# Shaping a nanobody against a mannose-6-phosphate isomerase domain protein

Let's begin with a tyrosine. It lay on a strand of our target, a mannose-6-phosphate isomerase type II C-terminal domain-containing protein from a Gammaproteobacteria bacterium, and a nanobody of 116 residues was modelled against the surface around it. Nothing here was tested at the bench: every structure and every effect on binding was a computed prediction.

Here is the target: MLSLSFISLAYHGELILETRVKRPWGYYRVIHTIGKTIKVKELVIEPGKSLSNQRHFKRSEMWYVVKGKCMVNDDILSPLTESYNIPAKTWHRGYNPFNESCHIIEVQHGIECIEEDIEVNNN

And here is the starting nanobody: QVQLVESGGGLVRTGGSLRLSCAASGSNFKILVTKWYRQAPGLQREWIATIVSRGATEYASSVEGRFTGSRENEETVYLYLNNLEPEDTAVYYCEVARRYDFRSYWGQGTQVTVSS

Co-folded model of the target and the binder:
Amino acid sequence: MLSLSFISLAYHGELILETRVKRPWGYYRVIHTIGKTIKVKELVIEPGKSLSNQRHFKRSEMWYVVKGKCMVNDDILSPLTESYNIPAKTWHRGYNPFNESCHIIEVQHGIECIEEDIEVNNN
Amino acid sequence: QVQLVESGGGLVRTGGSLRLSCAASGSNFKILVTKWYRQAPGLQREWIATIVSRGATEYASSVEGRFTGSRENEETVYLYLNNLEPEDTAVYYCEVARRYDFRSYWGQGTQVTVSS
Repeated sequence: MLSLSFISLAYHGELILETRVKRPWGYYRVIHTIGKTIKVKELVIEPGKSLSNQRHFKRSEMWYVVKGKCMVNDDILSPLTESYNIPAKTWHRGYNPFNESCHIIEVQHGIECIEEDIEVNNN
Repeated sequence: QVQLVESGGGLVRTGGSLRLSCAASGSNFKILVTKWYRQAPGLQREWIATIVSRGATEYASSVEGRFTGSRENEETVYLYLNNLEPEDTAVYYCEVARRYDFRSYWGQGTQVTVSS
């Protein structure tokens, strides 16, 4: 029988299980998931760095900038802008041409939110 | 081949003004982002301005309020240098990110000399 000590370890393990996934452009981390249909990530894009031009088939994304600034395609995002919606199958590229790190809360939602659901086009 | 050409540098007295130009030549080149840098002799290259296609700009504190960037069209960006001081003497470079491929392109630089 699992006890309160297992629940306590899971609660304290929240701080231990948050790991950054390093990428050439900065890093991301998974903050939370709800089943397979919602995944919340933090993206951090360093100054002068860009994600790949990409699209997803089973999910849409909502981006909310909490620190710094970035661009998605031709649109500028900052903490003062509303969330930016990226529908499934839409080509998009995040890019930080500015001088500070850009911290983004990305909410993925759809049929299935998996990292392997990605098509890349670097032109 | 696509090239970027900086122009508009020259000799100017303290308090004077210049307009620098960063222009793509010879192609249907669409500028997404322009960054301006300068490098004085014996010093490291210093970022001074970022100009994006939809009007957002960002300046280093050393030039804010004196330098103004603007986009002329999809192939040309200007940097207006006002109230110039001898410490602004440097070679000025532009670096552009091209729309759609995001590759970075550099010009050869233009000399700005501010005399007292």

Residues are numbered sequentially along each chain, with no antibody numbering scheme. That tyrosine was the target's Y95, and at the start the binder surrounded it with L32 and V33 from CDR1 and A97 and F102 from CDR3. Nearby, the target offered nonpolar surface at M71, I76, P97 and F98, and charges at K69, D74 and R93. A script chose the mutations, and each design was built on, and compared with, the best one so far, which I'll call the working design.

## 1. R54→K + F102→Y

The binder with R54→K + F102→Y was predicted to be a stronger hit than the starting design. In CDR2, the arginine had only grazed the target's D74, whereas the lysine lay against it. In CDR3, the tyrosine kept the phenylalanine's contacts with the target's R93 and Y95 and added a hydrogen bond to the backbone of N73, as its hydroxyl allows. Either mutation could have helped, and both entered the working design.

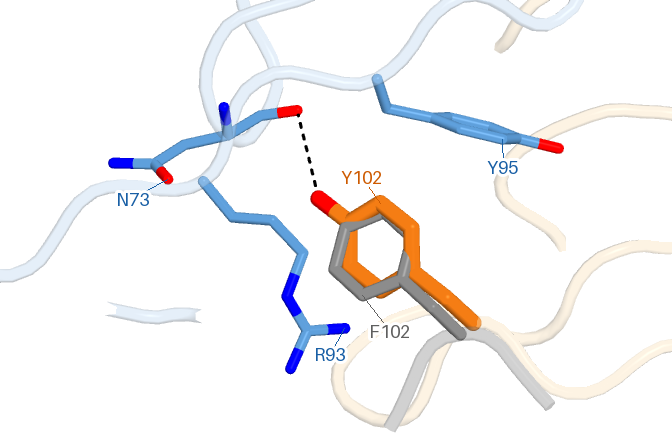
F102→Y beside the target's N73, R93 and Y95, with the old side chain in gray, the new one in orange and target residues in blue. Here and below, any dashes link polar atoms that lie close in one sampled model; the discussion ignores those that don't recur across predictions.

## 2. R99→N

The R99→N variant showed reduced predicted binding. The binder's R99, in CDR3, had formed a salt bridge with the target's D74. Asparagine is shorter and neutral, and it hardly reached that aspartate. Losing the charge pair was the likely cost, and the arginine stayed.

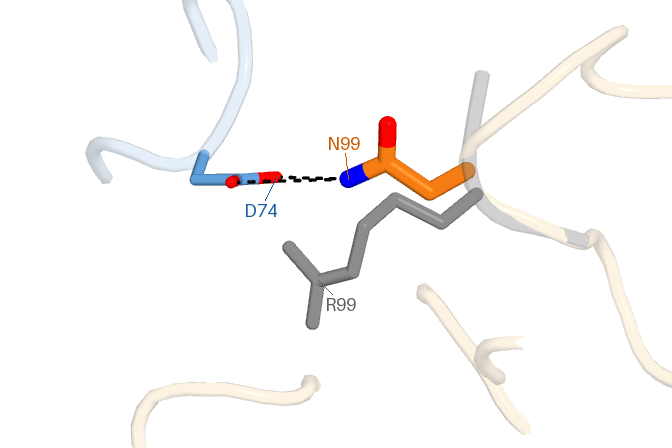
The binder's R99→N beside the target's D74.

## 3. V33→Y + Y102→I

Benchmarked against the working design, V33→Y + Y102→I ranked lower for predicted binding. In CDR1, the new tyrosine kept the valine's contact with the target's P97, reached Y95 and hydrogen-bonded to the backbone of G48. But isoleucine at 102 lost the target's Y95 and N73 and only brushed L51 and R93.

The binder's T50 and V52 also moved against the target's P97, while its K35 lost packing there and its L32 left M71. With both mutations present, I couldn't assign the blame, and neither was kept.

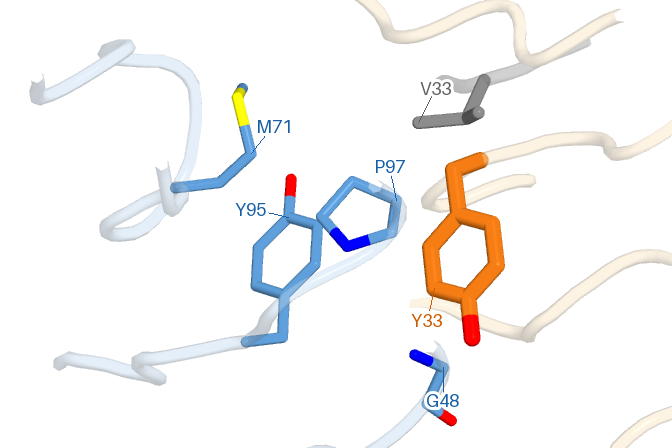
V33→Y with the target's G48, M71, Y95 and P97.

## 4. S53→T

When S53→T was set against the working design, its predicted binding was judged about equivalent. The CDR2 serine had only skimmed the target's M71, and the threonine found no lasting partner. The binder's K54 slipped off the target's D74, and its E58 lost a hydrogen bond to the backbone of the target's N99. The extra methyl group brought no apparent benefit here, so the serine remained.

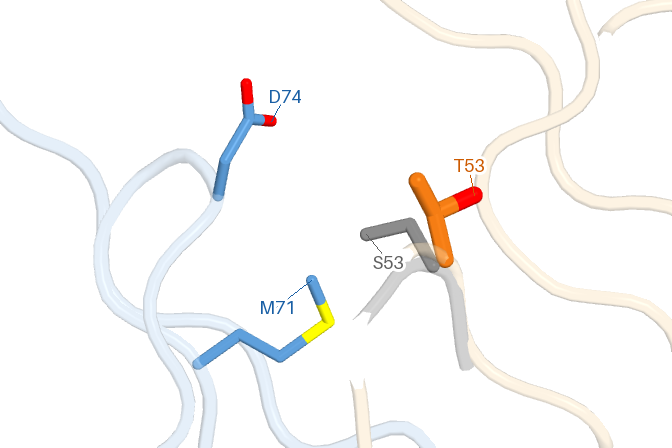
S53→T near the target's M71 and D74.

## 5. Y102→R

The binder with Y102→R was predicted to be a far weaker hit than the working design. The arginine abandoned the target's N73, R93 and Y95, instead bonding to the backbone of S50 and resting against S52. Its CDR3 neighbours found new contacts: the binder's R98 made a backbone hydrogen bond to R93, R99 leaned on D74, and Y100 met N53.

These gains did not compensate. A flexible, positive side chain was probably a poor substitute for a ring lying beside the target's own arginine, and we kept the tyrosine.

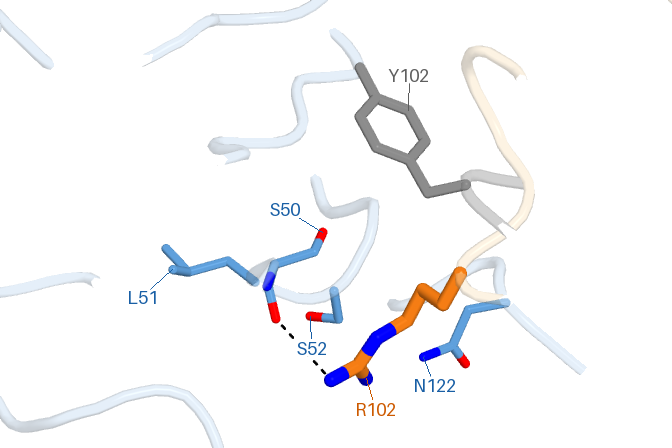
Y102→R with the target's S50, L51, S52 and N122, the old binder laid onto the new pose.

## 6. V52→A

The V52→A variant showed improved predicted binding. In CDR2, the valine had touched the target's M71, I76 and F98, and the alanine retained only F98. The binder's E58 also lost its salt bridge with the target's K69.

But look at the neighbours. The binder's V33 now reached M71, and its S53 hydrogen-bonded to the backbone of the target's D74. My reading is that a smaller side chain let the loop settle more comfortably. This became the working design.

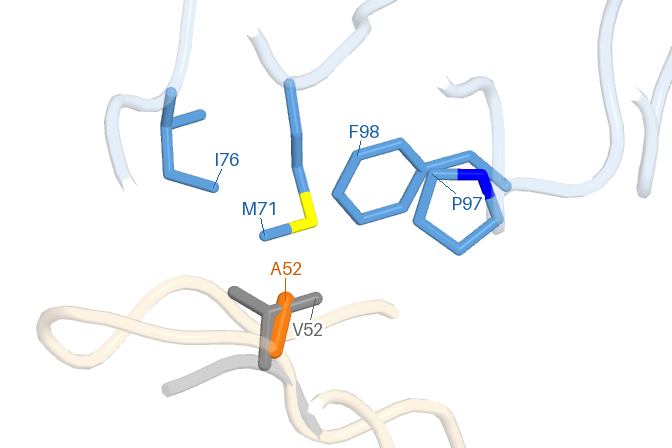
V52→A with the target's M71, I76, P97 and F98.

## 7. L32→F + R99→Y

Compared with the working design, L32→F + R99→Y ranked lower for predicted binding. In CDR1, the phenylalanine preserved the leucine's contacts with the target's M71 and Y95 and added N73. The tyrosine at 99 gave up the salt bridge and made only glancing contact with D74 and R93.

Around them, the binder's V33 left M71, A52 traded F98 for M71, S53 exchanged its bond to the D74 backbone for another to that residue, and E58 recovered K69. The lost charge at 99 echoed design 2 and could explain the decline, although the phenylalanine was never tried alone. Both mutations were dropped.

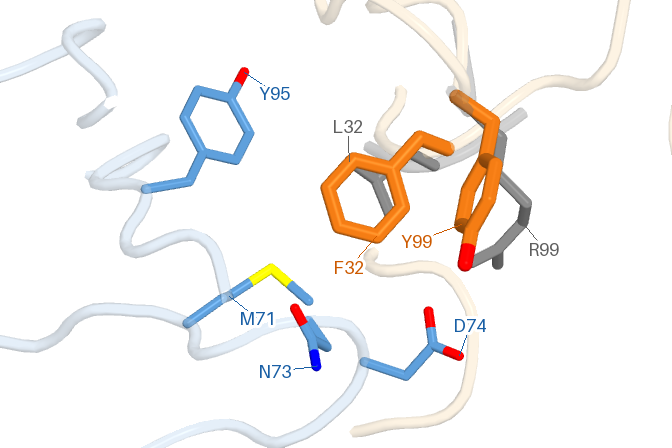
The binder's L32→F + R99→Y with the target's M71, N73, D74 and Y95.

## 8. Y102→I

Next came Y102→I alone, and its predicted binding was judged far worse than the working design's. The tyrosine had rested against the target's R93 and Y95; with isoleucine, the binder could not be placed reliably at all. Being hydrophobic was apparently not enough, perhaps because a branched chain cannot supply a ring's broad, flat face. The working design stood.

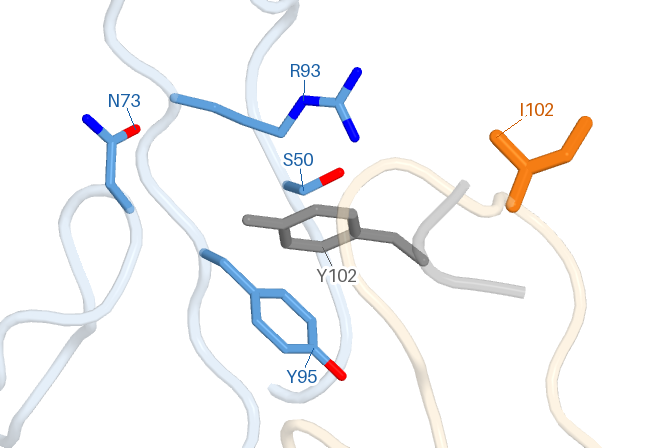
Y102→I with the target's S50, N73, R93 and Y95, the variant laid onto the earlier design's pose.

## 9. Y102→F

The binder with Y102→F was predicted to be a weaker hit than the working design. The phenylalanine held the same target residues, R93 and Y95, and the binder's E58 gained contact with the target's N99. The contacts didn't explain the decline, since the tyrosine's earlier bond to N73 was no longer evident in the working design. Still, this comparison isolated the hydroxyl and favored having it, so the tyrosine stayed.

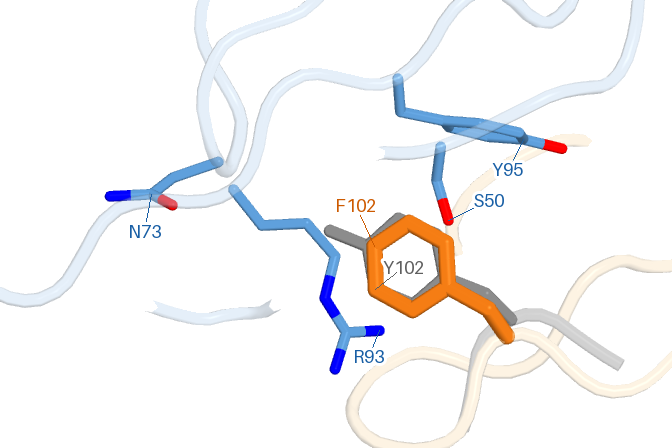
Y102→F with the target's S50, N73, R93 and Y95.

## 10. L32→T + Y102→E

The L32→T + Y102→E variant showed greatly reduced predicted binding, and no dependable arrangement of the complex emerged. The binder's leucine had touched the target's M71 and Y95, and its tyrosine R93 and Y95, so both mutations put polar groups where Y95 had been covered. You might have expected glutamate to pair with R93, but nothing supported that. The two effects could not be separated, and neither mutation went forward.

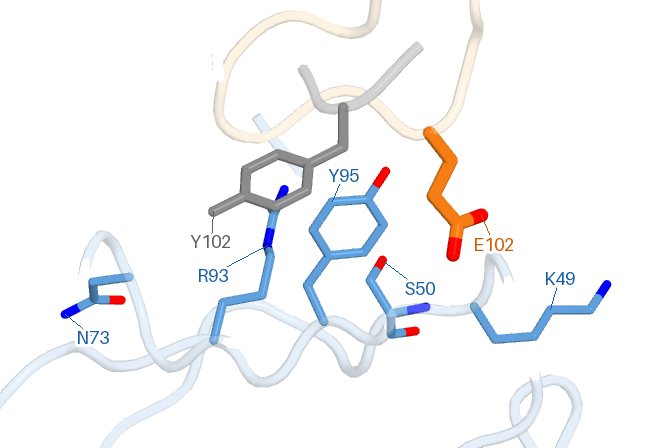
Y102→E with the target's K49, S50, N73, R93 and Y95, the variant laid onto the earlier design's pose.

## 11. Y102→K

Benchmarked against the working design, Y102→K ranked far lower for predicted binding. The ring that had met the target's R93 and Y95 was gone, and the binder's position became uncertain. Repulsion from R93 may have contributed, but neutral isoleucine had also fared badly, so the missing ring was the simpler explanation. We kept the tyrosine.

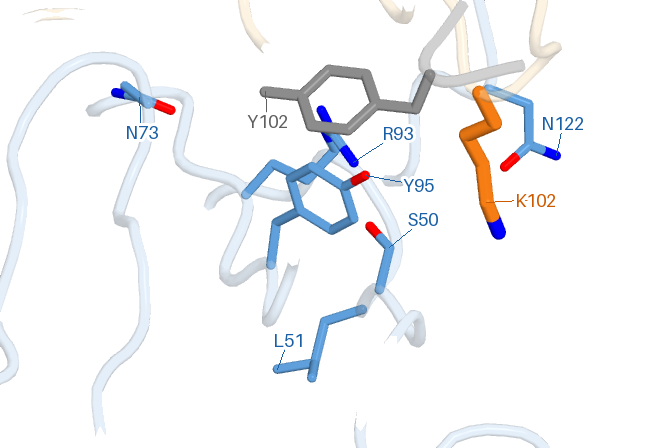
Y102→K with the target's S50, L51, N73, R93, Y95 and N122.

## 12. L32→G

Weighed against the working design, L32→G had its predicted binding judged far worse. Glycine removed the side chain that had spanned the target's M71 and Y95, and the model found no convincing placement for the binder. Lost nonpolar contact was a plausible cause, possibly along with a looser CDR1. The leucine remained.

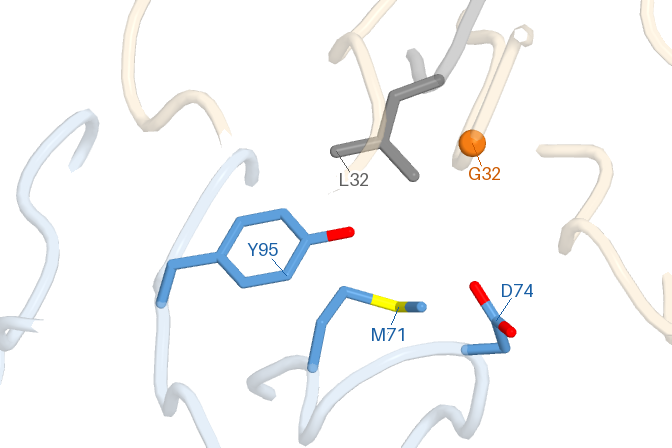
L32→G with the target's M71, D74 and Y95.

## 13. L32→K

The binder with L32→K was predicted to be a much weaker hit than the working design. The lysine still touched the target's M71, and it added a hydrogen bond to the backbone of N73 and a salt bridge with D74. It no longer met Y95, however, and the binder's A52 shifted from F98 to M71. Attractive as the polar contacts looked, they seemingly could not replace a nonpolar side chain against Y95. The mutation was dropped.

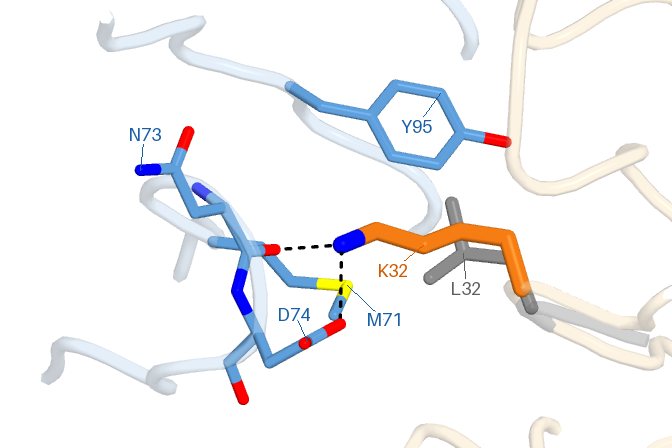
L32→K with the target's M71, N73, D74 and Y95.

## 14. S53→T

The S53→T variant, now built on a binder carrying A52, showed improved predicted binding. The threonine kept the serine's hydrogen bond to the backbone of the target's D74 and also nestled against M71 and D74. The binder's E58 gained contact with the target's N99.

Recall that this mutation made little difference in design 4. The backgrounds differed only by V52→A, which had presumably positioned the loop so that an extra methyl group could be useful. The threonine joined the working design.

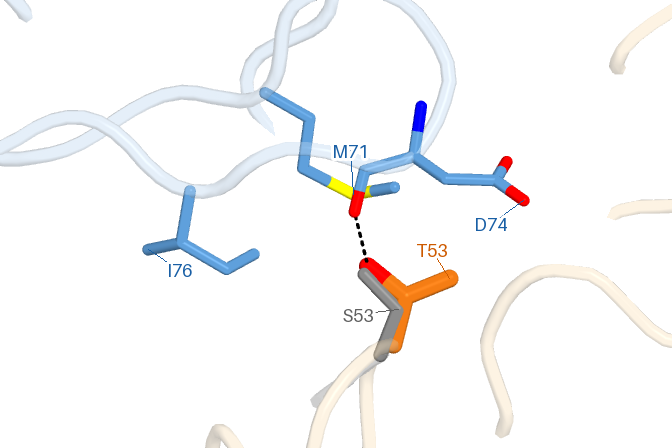
S53→T with the target's M71, D74 and I76.

## 15. A97→V + Y100→G

Compared with the working design, A97→V + Y100→G ranked about equally for predicted binding. In CDR3, the valine touched the target's Y95 just as the alanine had. The binder's Y100 had been only marginally in contact with R93, and the glycine made a backbone hydrogen bond to N123 at the end of the target chain. With no net gain, neither mutation was adopted.

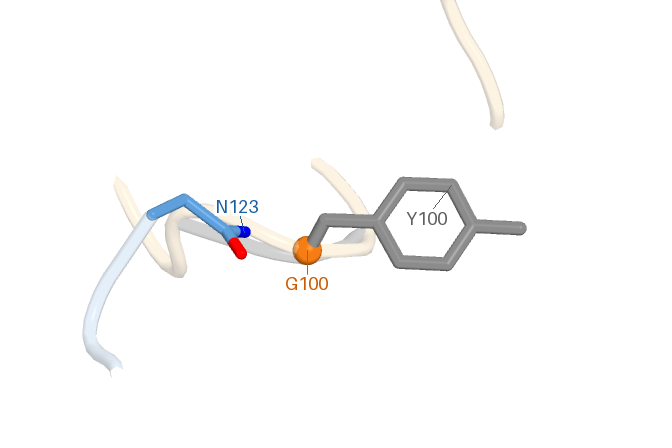
Y100→G beside the target's N123.

## 16. A97→V

On its own, A97→V had its predicted binding judged about equivalent to the working design's. Either side chain lay against the target's Y95, so there seemed to be room for a little more bulk but no reward for it. This also suggested that losing the binder's Y100 had mattered little in design 15. The alanine stayed.

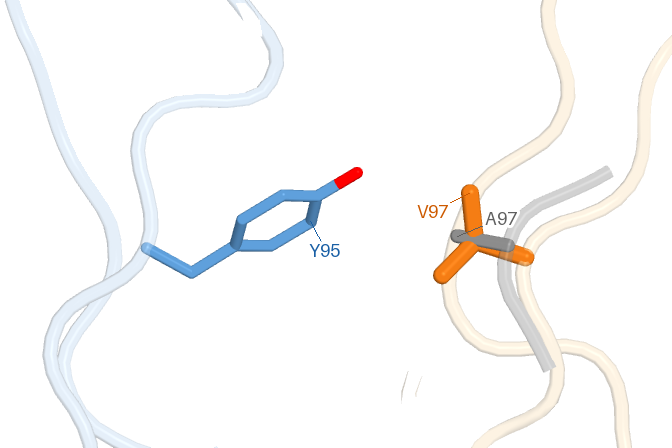
A97→V beside the target's Y95.

## 17. T50→S + A56→T

The binder with T50→S + A56→T was predicted to be a far weaker hit than the working design. In CDR2, T50 had leaned on the target's F98, and the serine, lacking its methyl group, held no consistent contact. Threonine at 56 touched the target's I76, as alanine had.

The binder's T53 also lost its packing against D74, and E58 lost both its packing and its hydrogen bond at the target's N99. The loop may have been unseated by less bulk at 50, more at 56, or both. Neither mutation was kept.

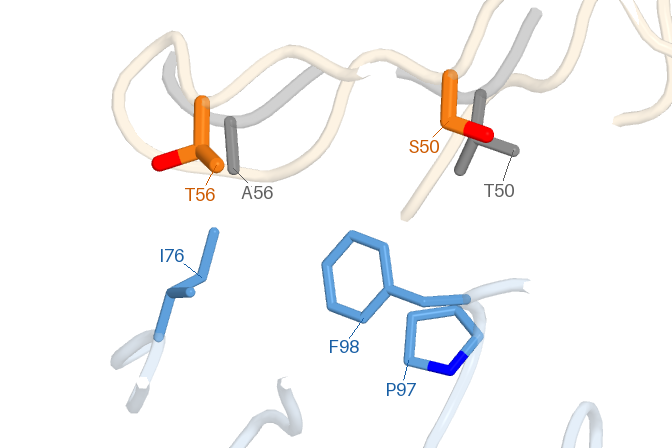
The binder's T50→S + A56→T with the target's I76, P97 and F98.

## What the predictions favor

The best design overall was design 14, carrying V52→A + S53→T + R54→K + F102→Y. Its predicted binding was far better than the start's, and its interface was modelled with confidence.

Here is its sequence: QVQLVESGGGLVRTGGSLRLSCAASGSNFKILVTKWYRQAPGLQREWIATIATKGATEYASSVEGRFTGSRENEETVYLYLNNLEPEDTAVYYCEVARRYDYRSYWGQGTQVTVSS

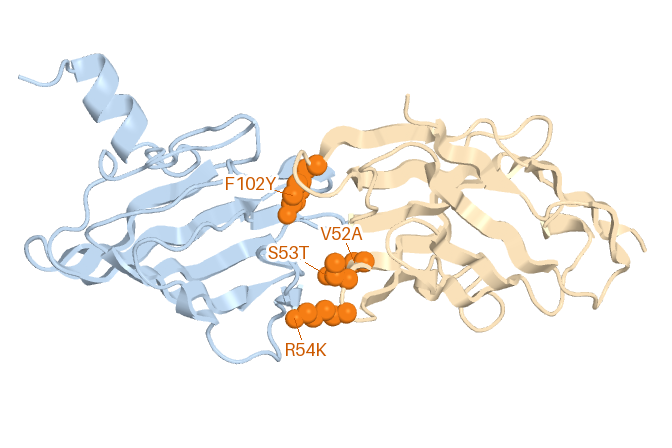
The whole final complex, with the target in pale blue, the binder in pale orange and the side chains that differ from the start as orange spheres.

So what did this target want? Above all, the predictions favored nonpolar and aromatic cover for its Y95. That meant leucine at binder position 32, also reaching M71, and an aromatic ring at 102, preferably tyrosine, also reaching R93. The binder's V33 and a small nonpolar residue at 97, alanine or valine, completed that cover.

At the target's acidic patch, they favored arginine at binder position 99 to pair with D74, and the final model placed the binder's K54 against D74 and in a salt bridge with D75. In CDR2, they favored alanine at 52 together with threonine at 53, with T50 against the target's F98 and A56 against I76. The binder's K35, W47 and E58 held the target's loop from P97 to N99, though none of them was varied.

The predictions argued against nonaromatic side chains at 102, glycine or lysine at 32, removing the charge at 99, and trimming 50 while enlarging 56. New hydrogen bonds and salt bridges did not make up for pulling position 32 or 102 away from the target's Y95.